# Predicted Effects of Substitutions in a Minibinder Facing an HNH Endonuclease

A phenylalanine on an exposed strand marked the centre of the site, with arginines, histidines and a lysine around it. It belonged to an HNH endonuclease from Enterobacteriaceae, a member of a family of DNA-cutting enzymes. All structures and outcomes described here were computed; no binding was measured.

Target sequence: MSKSYNSIPYSLVEKLFVIDSSSKTGIAWKKNARPAGTVLPSGYCQVRVPSSDKNLFVHTHRIVWMLAKKKDIPDKSYHVDHLDFDRTNNRPENLRLIKRYWNISRRQDKKSDGLPSNIYKKADGSFFAQFSFEGKGYRHDDESVQKCQEWLYKKRAEVIGIMEEL

Starting binder, 79 residues: QEKLNVDDDELESFLELIAEDYNYGEEFDEELEEFADYVIENKKSLTKSEVKEMFKYLLEKYDIDEYALEDFVVFLENQ

Backbone model:
Amino acid sequence: MSKSYNSIPYSLVEKLFVIDSSSKTGIAWKKNARPAGTVLPSGYCQVRVPSSDKNLFVHTHRIVWMLAKKKDIPDKSYHVDHLDFDRTNNRPENLRLIKRYWNISRRQDKKSDGLPSNIYKKADGSFFAQFSFEGKGYRHDDESVQKCQEWLYKKRAEVIGIMEEL
Amino acid sequence: QEKLNVDDDELESFLELIAEDYNYGEEFDEELEEFADYVIENKKSLTKSEVKEMFKYLLEKYDIDEYALEDFVVFLENQ
């Protein structure tokens, strides 16, 4: 039975951390001013946050956002996004809160052609990614399926997340 | 040589961040939860290499880049 709940309140992070743009993760421990957390191979930064009954891993850019705005992130459907697409740039001005819609990332099975959902092969052998939201279409053409997947992920977040408050 | 040593709650919270980062939807999140449950239930009989291969298979199913696997390796080494 999974009960994972990654909802670390502002009141806790405010007691433990400060924003430190000179640190690689964007934060330092409040108590000793030493850099907090780890830069992972993906570029995402994590820190082990002590709580009353267990340690939880939290992205350091979520902590930066909470410290900068002095408020909670409402729930786990809200993500903190990097405006310049650099996962290691956790400066407050590079971060925004967006909401991710559960159903927009559901893969559709395209077994006959083997391509991921919403990605299509063109006659010249290149590809395009495409989706619609609220009657408007969005498209990206690329030589690479991977680039199409990357665009699809980011553009859905940008388009659908724009409807949510930052 | 690679005895598995993971904290249950830390494993679950780490995988929740993977679910958040890649946002492939409900099926992916459920598979990550099932993976976590399986590892927790069987960790006395599993090695780090076996767990890495299971996670790699899951990532390949969703065409997720190899950096997610490298993040997991760092997680395991810090346990």
């Amino acid at each position: 039975m999974s009960k994972s709940y990654n909802s670390i309140p502002y009141s806790l992070v405010e007691k433990l951390f400060v924003i430190d743009s000179s640190s690689k993760t964007g934060i330092a421990w409040k108590k000793n001013a030493r850099p907090a957390g780890t830069v992972l191979p993906s570029g995402y930064c994590q820190v082990r946050v002590p709580s009353s009954d267990k340690n939880l891993f939290v992205h350091t850019h979520r902590i930066v956002w909470m410290l900068a705005k002095k408020k909670d992130i409402p729930d786990k459907s809200y993500h903190v996004d990097h405006l310049d697409f650099d996962r290691t740039n956790n400066r407050p001005e590079n971060l925004r809160l967006i909401k991710r819609y559960w159903n927009i990332s559901r893969r559709q099975d395209k077994k006959s052609d083997g391509l991921p959902s919403n990605i299509y092969k063109k006659a010249d052998g290149s590809f395009f990614a495409q989706f619609s939201f609220e009657g408007k279409g969005y498209r990206h053409d690329d030589e690479s399926v991977q680039k199409c997947q990357e665009w699809l992920y980011k553009k859905r977040a940008e388009v659908i997340g724009i409807m949510e408050e930052l | 040589q690679e005895k598995l040593n993971v904290d249950d709650d830390e494993l679950e919270s780490f995988l929740e961040l993977i679910a958040e980062d890649y946002n492939y939807g409900e099926e992916f999140d459920e598979e990550l939860e099932e993976f976590a449950d399986y590892v927790i239930e069987n960790k006395k009989s599993l090695t780090k290499s076996e767990v890495k291969e299971m996670f790699k298979y899951l990532l390949e199913k969703y065409d997720i880049d190899e950096y997610a696997l490298e993040d997991f390796v760092v997680f395991l080494e810090n346990q």

The phenylalanine was target Phe57. In the starting model, binder helix 1 crossed it and the neighbouring strands, while helix 4 covered the edge formed by Leu40, Pro41 and Ser42. Each variant below was built from the working design, meaning the best design up to that point, and was compared with it.

## The Pro41 edge and the outer face of helix 1

Following E27L/Y67N/E70Q/F75W, the binder was predicted to bind the target far more weakly, and the working design was kept. On helix 4, Tyr67 had packed against target Pro41 and Ser42, but Asn67 kept only Ser42. Gln70 still touched Pro41, Trp75 still touched Phe57, and residue 27 had no steady contact either way. The pose also shifted. The smaller Asn67 probably covered the edge less well, though four substitutions were changed together.

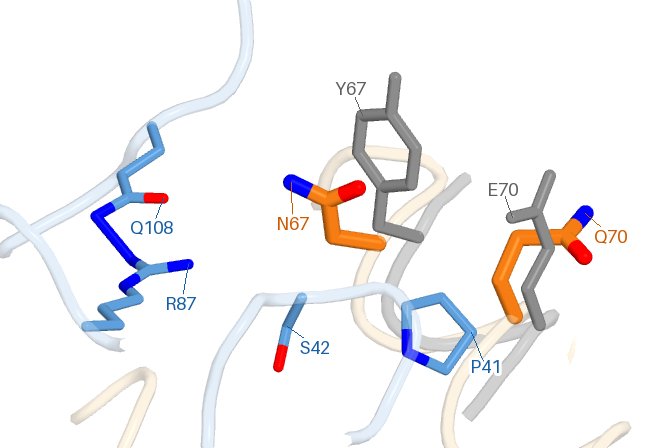
Close-up of Y67N and E70Q, with target residues Pro41, Ser42, Arg87 and Gln108; old side chains are gray, new ones orange and target residues blue. Here and below, any dashes link polar atoms that lie close in one sampled model; the text goes by what most predictions agree on, which may be fewer bonds.

D9Y/E16D/Y67D within the binding region was predicted to have a neutral influence on binding, so the working design stood. On helix 1, Tyr9 extended the Lys54 contact of Asp9 to Asn55 and Leu56, and Asp16 exchanged Ser4 for Tyr5. On helix 4, Asp67 lost Pro41 but formed a salt bridge with target Arg87. That charge pairing may have offset the lost packing.

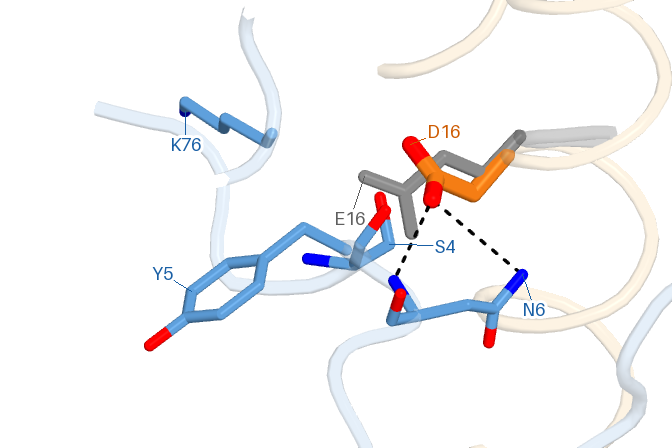
Close-up of E16D, with target residues Ser4, Tyr5, Asn6 and Lys76.

Relative to the running best, E10D/E26P/N78Q was predicted to make the interaction neither stronger nor weaker, and it was not carried forward. Glu10 on helix 1 had paired with target Arg48 and packed on Asn55 and Phe57. Asp10 kept the salt bridge and Phe57 but not Asn55. On helix 2, position 26 moved its contact from Trp102 to Tyr101, and residue 78 stayed marginal. The negative charge shared by both acids probably mattered more than their difference in length.

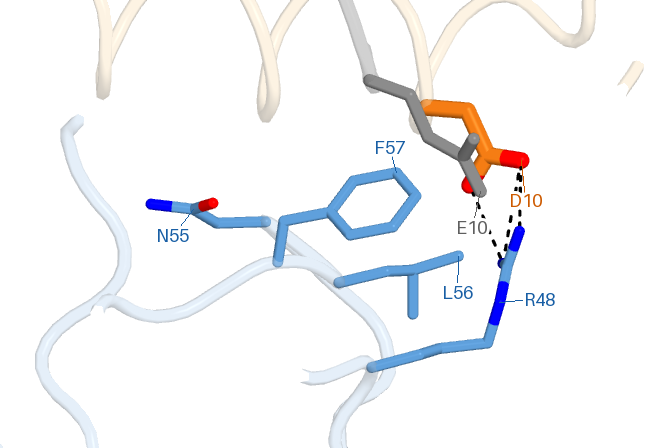
Close-up of E10D, with target residues Arg48, Asn55, Leu56 and Phe57.

## The centre of helix 1

With S13L/D21Q/E70M, the predicted affinity of the binder for the target fell sharply, and the working design remained. Ser13 had packed on target Leu56 and hydrogen-bonded to the backbone of Phe57; Asp21 had packed on Tyr44 and hydrogen-bonded to His59; Glu70 had touched Pro41. The variant's placement was too uncertain for its new contacts to be read. One likely cost was at position 13, where leucine's side chain cannot hydrogen-bond.

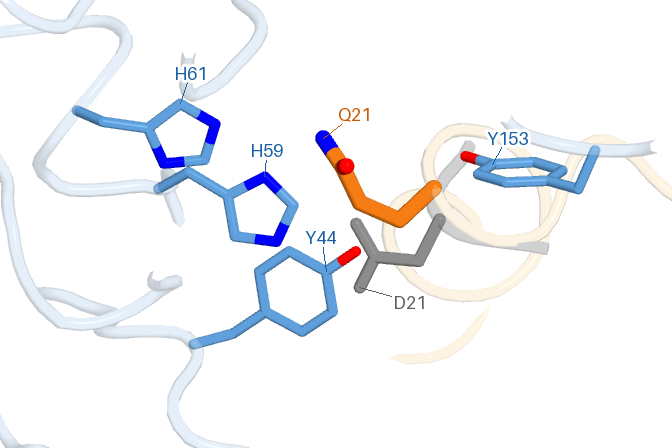
Close-up of D21Q, with target residues Tyr44, His59, His61 and Tyr153.

Following E12Q/F14D/E20A/K61R, the binder was predicted to bind far more weakly, leaving the working design in place. In helix 1, Phe14 had packed on target Gln46, while Glu20 had formed a salt bridge with Arg62 and packed on His79. Residues 12 and 61 had made no steady contact. No reliable new interface emerged from the model. Uncharged Ala20 could not have replaced the salt bridge, a plausible part of the loss.

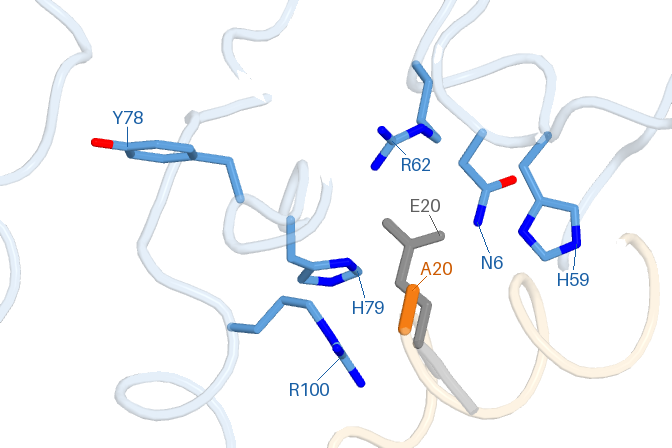
Close-up of E20A, with target residues Asn6, His59, Arg62, Tyr78, His79 and Arg100.

D9Q/L17F/Q79E within the binding region was predicted to disfavor binding strongly, and nothing was carried forward. Leu17, midway along helix 1, had packed on target Gln46, Phe57, Val58 and His59. Asp9 had touched Lys54, and Gln79 at the chain's end had made only marginal contact. With no trustworthy pose for the variant, the cause stayed open; the bulkier Phe17 may have fitted poorly in a crowded spot.

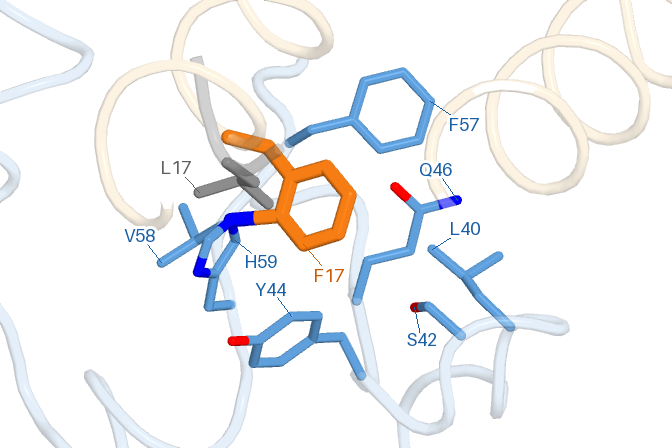
Close-up of L17F, with target residues Leu40, Ser42, Tyr44, Gln46, Phe57, Val58 and His59.

Relative to the running best, E10M/S13A/E16I/L17P was predicted to make the interaction much weaker, so the working design was retained. The substitutions replaced the Arg48 salt bridge of Glu10, the Phe57 backbone hydrogen bond of Ser13, the Ser4 contact of Glu16 and the central packing of Leu17. The model could not settle the new arrangement. Proline commonly disrupts a helix interior, so L17P was a likely contributor, though not an isolated one.

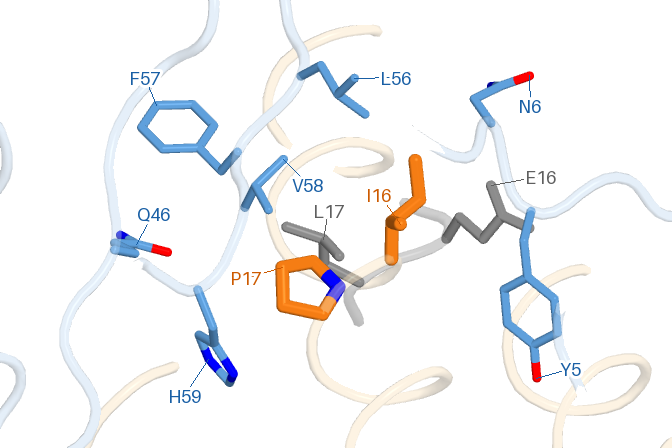
Close-up of L17P and E16I, with target residues Tyr5, Asn6, Gln46, Leu56, Phe57, Val58 and His59.

With S13R/E33S/Y67I/E70W, the predicted affinity fell sharply, and the working design did not change. Ser13 had met Leu56 and the Phe57 backbone, Tyr67 had covered Pro41 and Ser42, Glu70 had touched Pro41, and Glu33 on helix 2 had lain near Ser2. The variant's own contacts could not be assigned with confidence. Arg13 brought bulk and positive charge to a site already rich in basic residues, which may have counted against it.

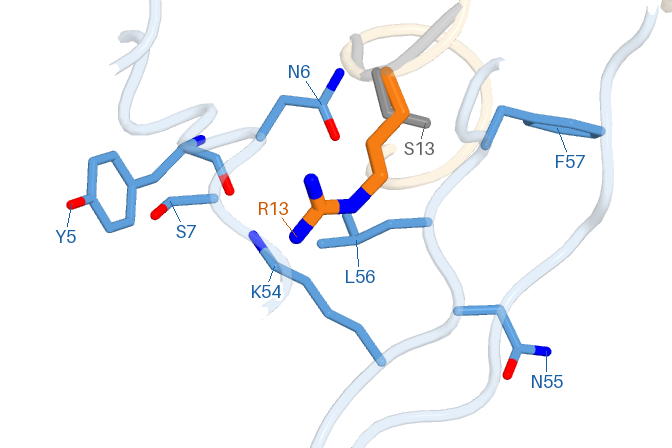
Close-up of S13R, with target residues Tyr5, Asn6, Ser7, Lys54, Asn55, Leu56 and Phe57.

## Position 17, the Arg87 corner and the helix 1 turn

Following E16D/L17M/D65P/Y67D, the binder was predicted to bind more strongly, and this variant became the working design. Met17 kept all four of Leu17's contacts, and Asp67 exchanged Pro41 for a salt bridge with target Arg87 while keeping Ser42. Asp16 and Pro65 made only marginal contacts. The pose shifted, and the backbones of Glu20 and Asp21 gained hydrogen bonds to His79 and Tyr44. The new charge pair probably helped, but E16D and Y67D had also appeared in the neutral D9Y variant, so no single substitution could be credited.

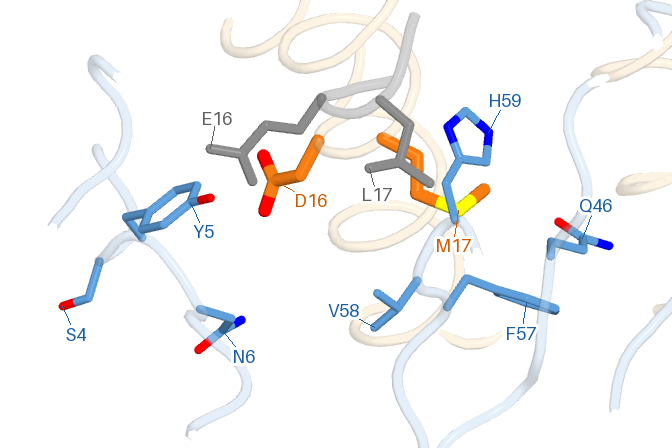
Close-up of L17M and E16D, with target residues Ser4, Tyr5, Asn6, Gln46, Phe57, Val58 and His59.

E10T/D16S/N23W/G25L within the binding region was predicted to disfavor binding, so the working design stood. Thr10 kept Phe57 but lost the salt bridge with Arg48. Ser16 gained a hydrogen bond to the backbone of Ser4. In the loop after helix 1, Trp23 packed on His79, Ile98 and Lys154 instead of Arg100, while Leu25 made only marginal contact. The backbone hydrogen bonds of residues 19, 20 and 21 disappeared as the pose shifted. Loss of the charge at position 10 was one probable cause.

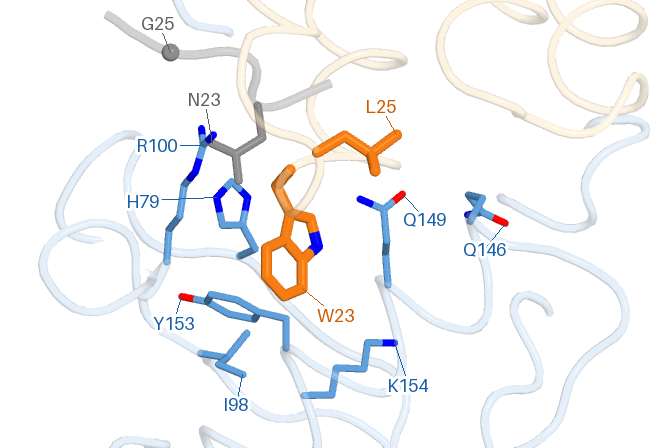
Close-up of N23W and G25L, with target residues His79, Ile98, Arg100, Gln146, Gln149, Tyr153 and Lys154.

Relative to the running best, M17L/L59Q/P65D/V74E was predicted to make the interaction weaker, and it was set aside. Leu17 lost Gln46 but kept Phe57, Val58 and His59. Asp65 gained a salt bridge with Arg87, Glu74 on helix 4 still touched Pro41, and residue 59 remained without steady contact. Phe14 gained packing, whereas Asp21 lost His61. These mixed changes did not clearly explain the decline; a charge at position 74 against nonpolar Pro41 may have contributed.

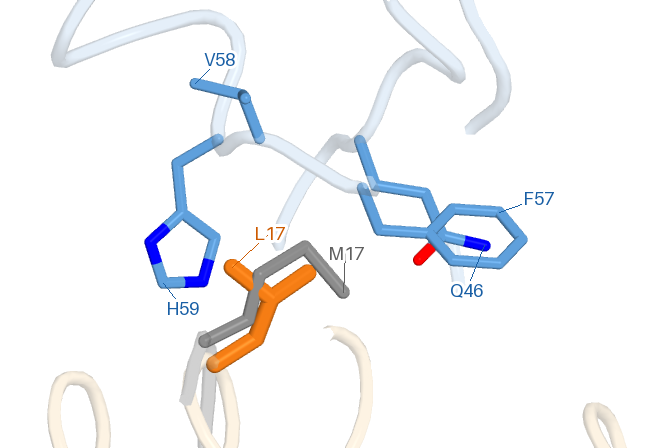
Close-up of M17L, with target residues Gln46, Phe57, Val58 and His59.

## The two ends of helix 1

With D9F/E10D/E20D, the predicted affinity rose, and the variant became the working design. Phe9 packed on both Lys54 and Leu56, where Asp9 had reached only Lys54. Asp10 retained the Arg48 salt bridge. Asp20 kept its salt bridge with Arg62 and added one with Arg100, although its hydrogen bond to Tyr5 was lost. Phe14 also gained contact with Phe57. The extra acidic pairing probably helped, as might the aromatic surface at position 9, but the three substitutions were not separated.

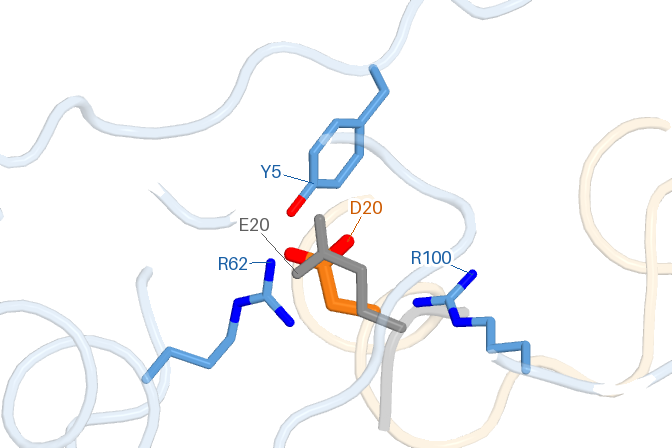
Close-up of E20D, with target residues Tyr5, Arg62 and Arg100.

Following F14Y/E33Y/D67S, the binder was predicted to bind more weakly, and the working design was kept. Tyr14 still packed on Phe57, and Tyr33 made only marginal contacts, as Glu33 had. Ser67 kept Ser42 but lost the salt bridge with Arg87. Asp21 gained a salt bridge with Arg62, evidently without restoring the balance. The missing charge at position 67 was the likeliest reason.

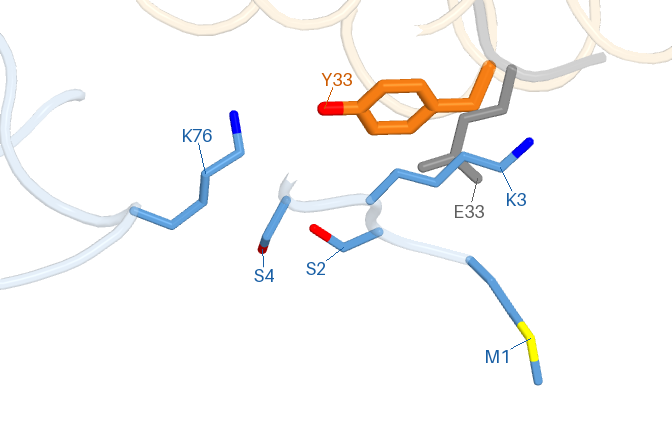
Close-up of E33Y, with target residues Met1, Ser2, Lys3, Ser4 and Lys76.

F9E/D16L/Y24V/E70Y within the binding region was predicted to disfavor binding strongly, leaving the working design unchanged. Glu9 only grazed Asp53, Lys54 and Asn55, losing Phe9's packing on Leu56. Val24, in the loop, lost the firm Arg107 contact of Tyr24. Leu16 remained marginal, Tyr70 still touched Pro41, and Phe14 lost Phe57. Replacing aromatic surface with a charge at position 9 probably contributed.

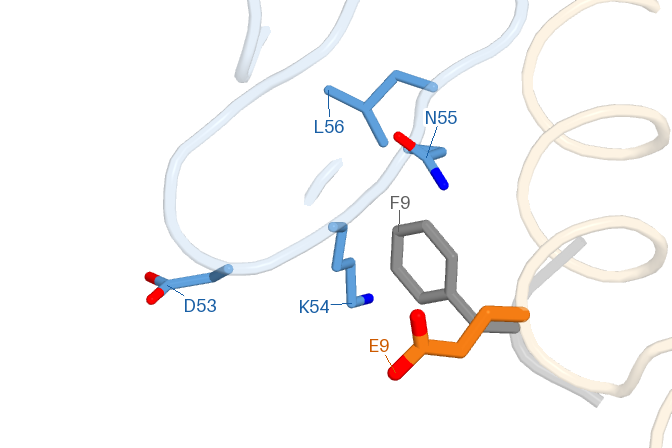
Close-up of F9E, with target residues Asp53, Lys54, Asn55 and Leu56.

Relative to the running best, F9Y/D10Y/Y22W/F75T was predicted to make the interaction much weaker, so it was not adopted. Tyr9 kept Lys54 and Leu56 and added Tyr5; Trp22 kept Tyr44 and added Ser42 and Arg87. Thr75 still touched Phe57 and gained a hydrogen bond to Gln46. Tyr10, however, offered Arg48 a hydrogen bond in place of a salt bridge. That lost charge may have outweighed the added contacts.

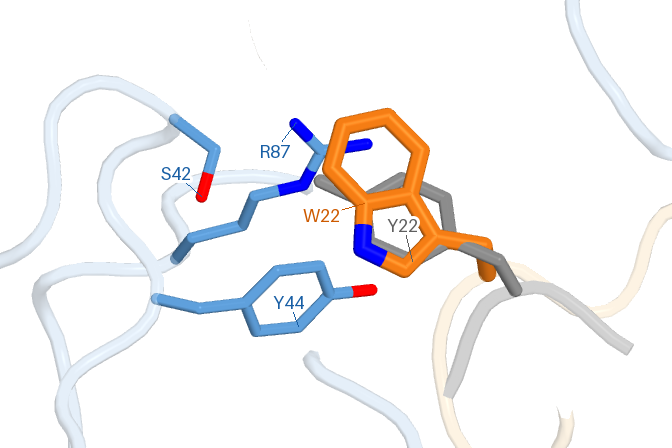
Close-up of Y22W, with target residues Ser42, Tyr44 and Arg87.

With F14Y/N23I/E26A, the predicted affinity stayed about where it was, and the working design was retained. Tyr14 kept Phe57 and added packing and a hydrogen bond with Gln46. Ile23 exchanged Arg100 for Ile104, and residue 26 had no steady contact before or after. Asp20 lost its salt bridge with Arg100, while Asp29 gained one with Lys76. These gains and losses may simply have balanced.

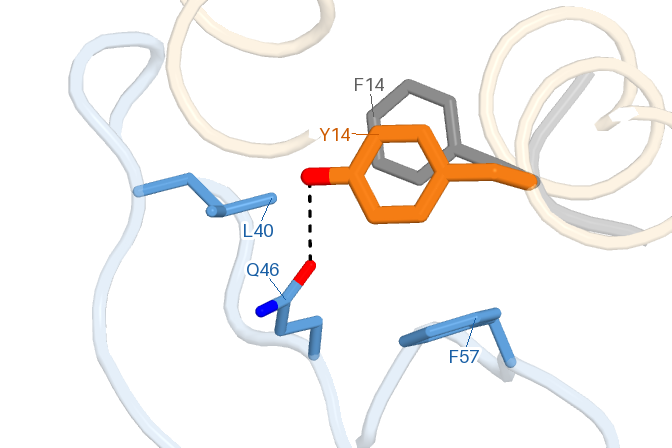
Close-up of F14Y, with target residues Leu40, Gln46 and Phe57.

## The final interface and what the site favors

The best design overall was the one set by D9F/E10D/E20D, which also carried E16D/L17M/D65P/Y67D. It was predicted to bind far more strongly than the starting binder.

Final binder: QEKLNVDDFDLESFLDMIADDYNYGEEFDEELEEFADYVIENKKSLTKSEVKEMFKYLLEKYDIPEDALEDFVVFLENQ

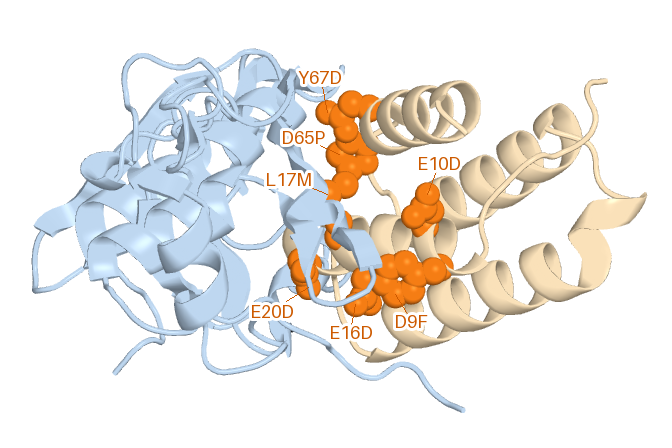
The whole final complex, with the target pale blue, the binder pale orange and side chains that differ from the start shown as orange spheres.

The predictions favor a binder that sets acids against the target's arginines. Position 10 should carry Asp or Glu for Arg48, position 20 an acid for Arg62, with Asp also reaching Arg100, and position 67 Asp for Arg87. Uncharged replacements at these positions appeared only in weaker variants, though always alongside other changes.

Around Phe57, the predictions favor Leu or Met at position 17, an aromatic residue at 14 and Phe at 75. Ser13 seems best kept: Leu, Ala and Arg each accompanied a large predicted loss. Phe is the favored choice at position 9, where Tyr made similar contacts but never came with a gain. Asp21 and Glu70 also look worth keeping, on less direct evidence.

The predictions advise against proline within helix 1, added positive charge facing this basic site, and contacts gained at the expense of a salt bridge. Because substitutions were always tested in groups, these are preferences to test singly, not settled rules.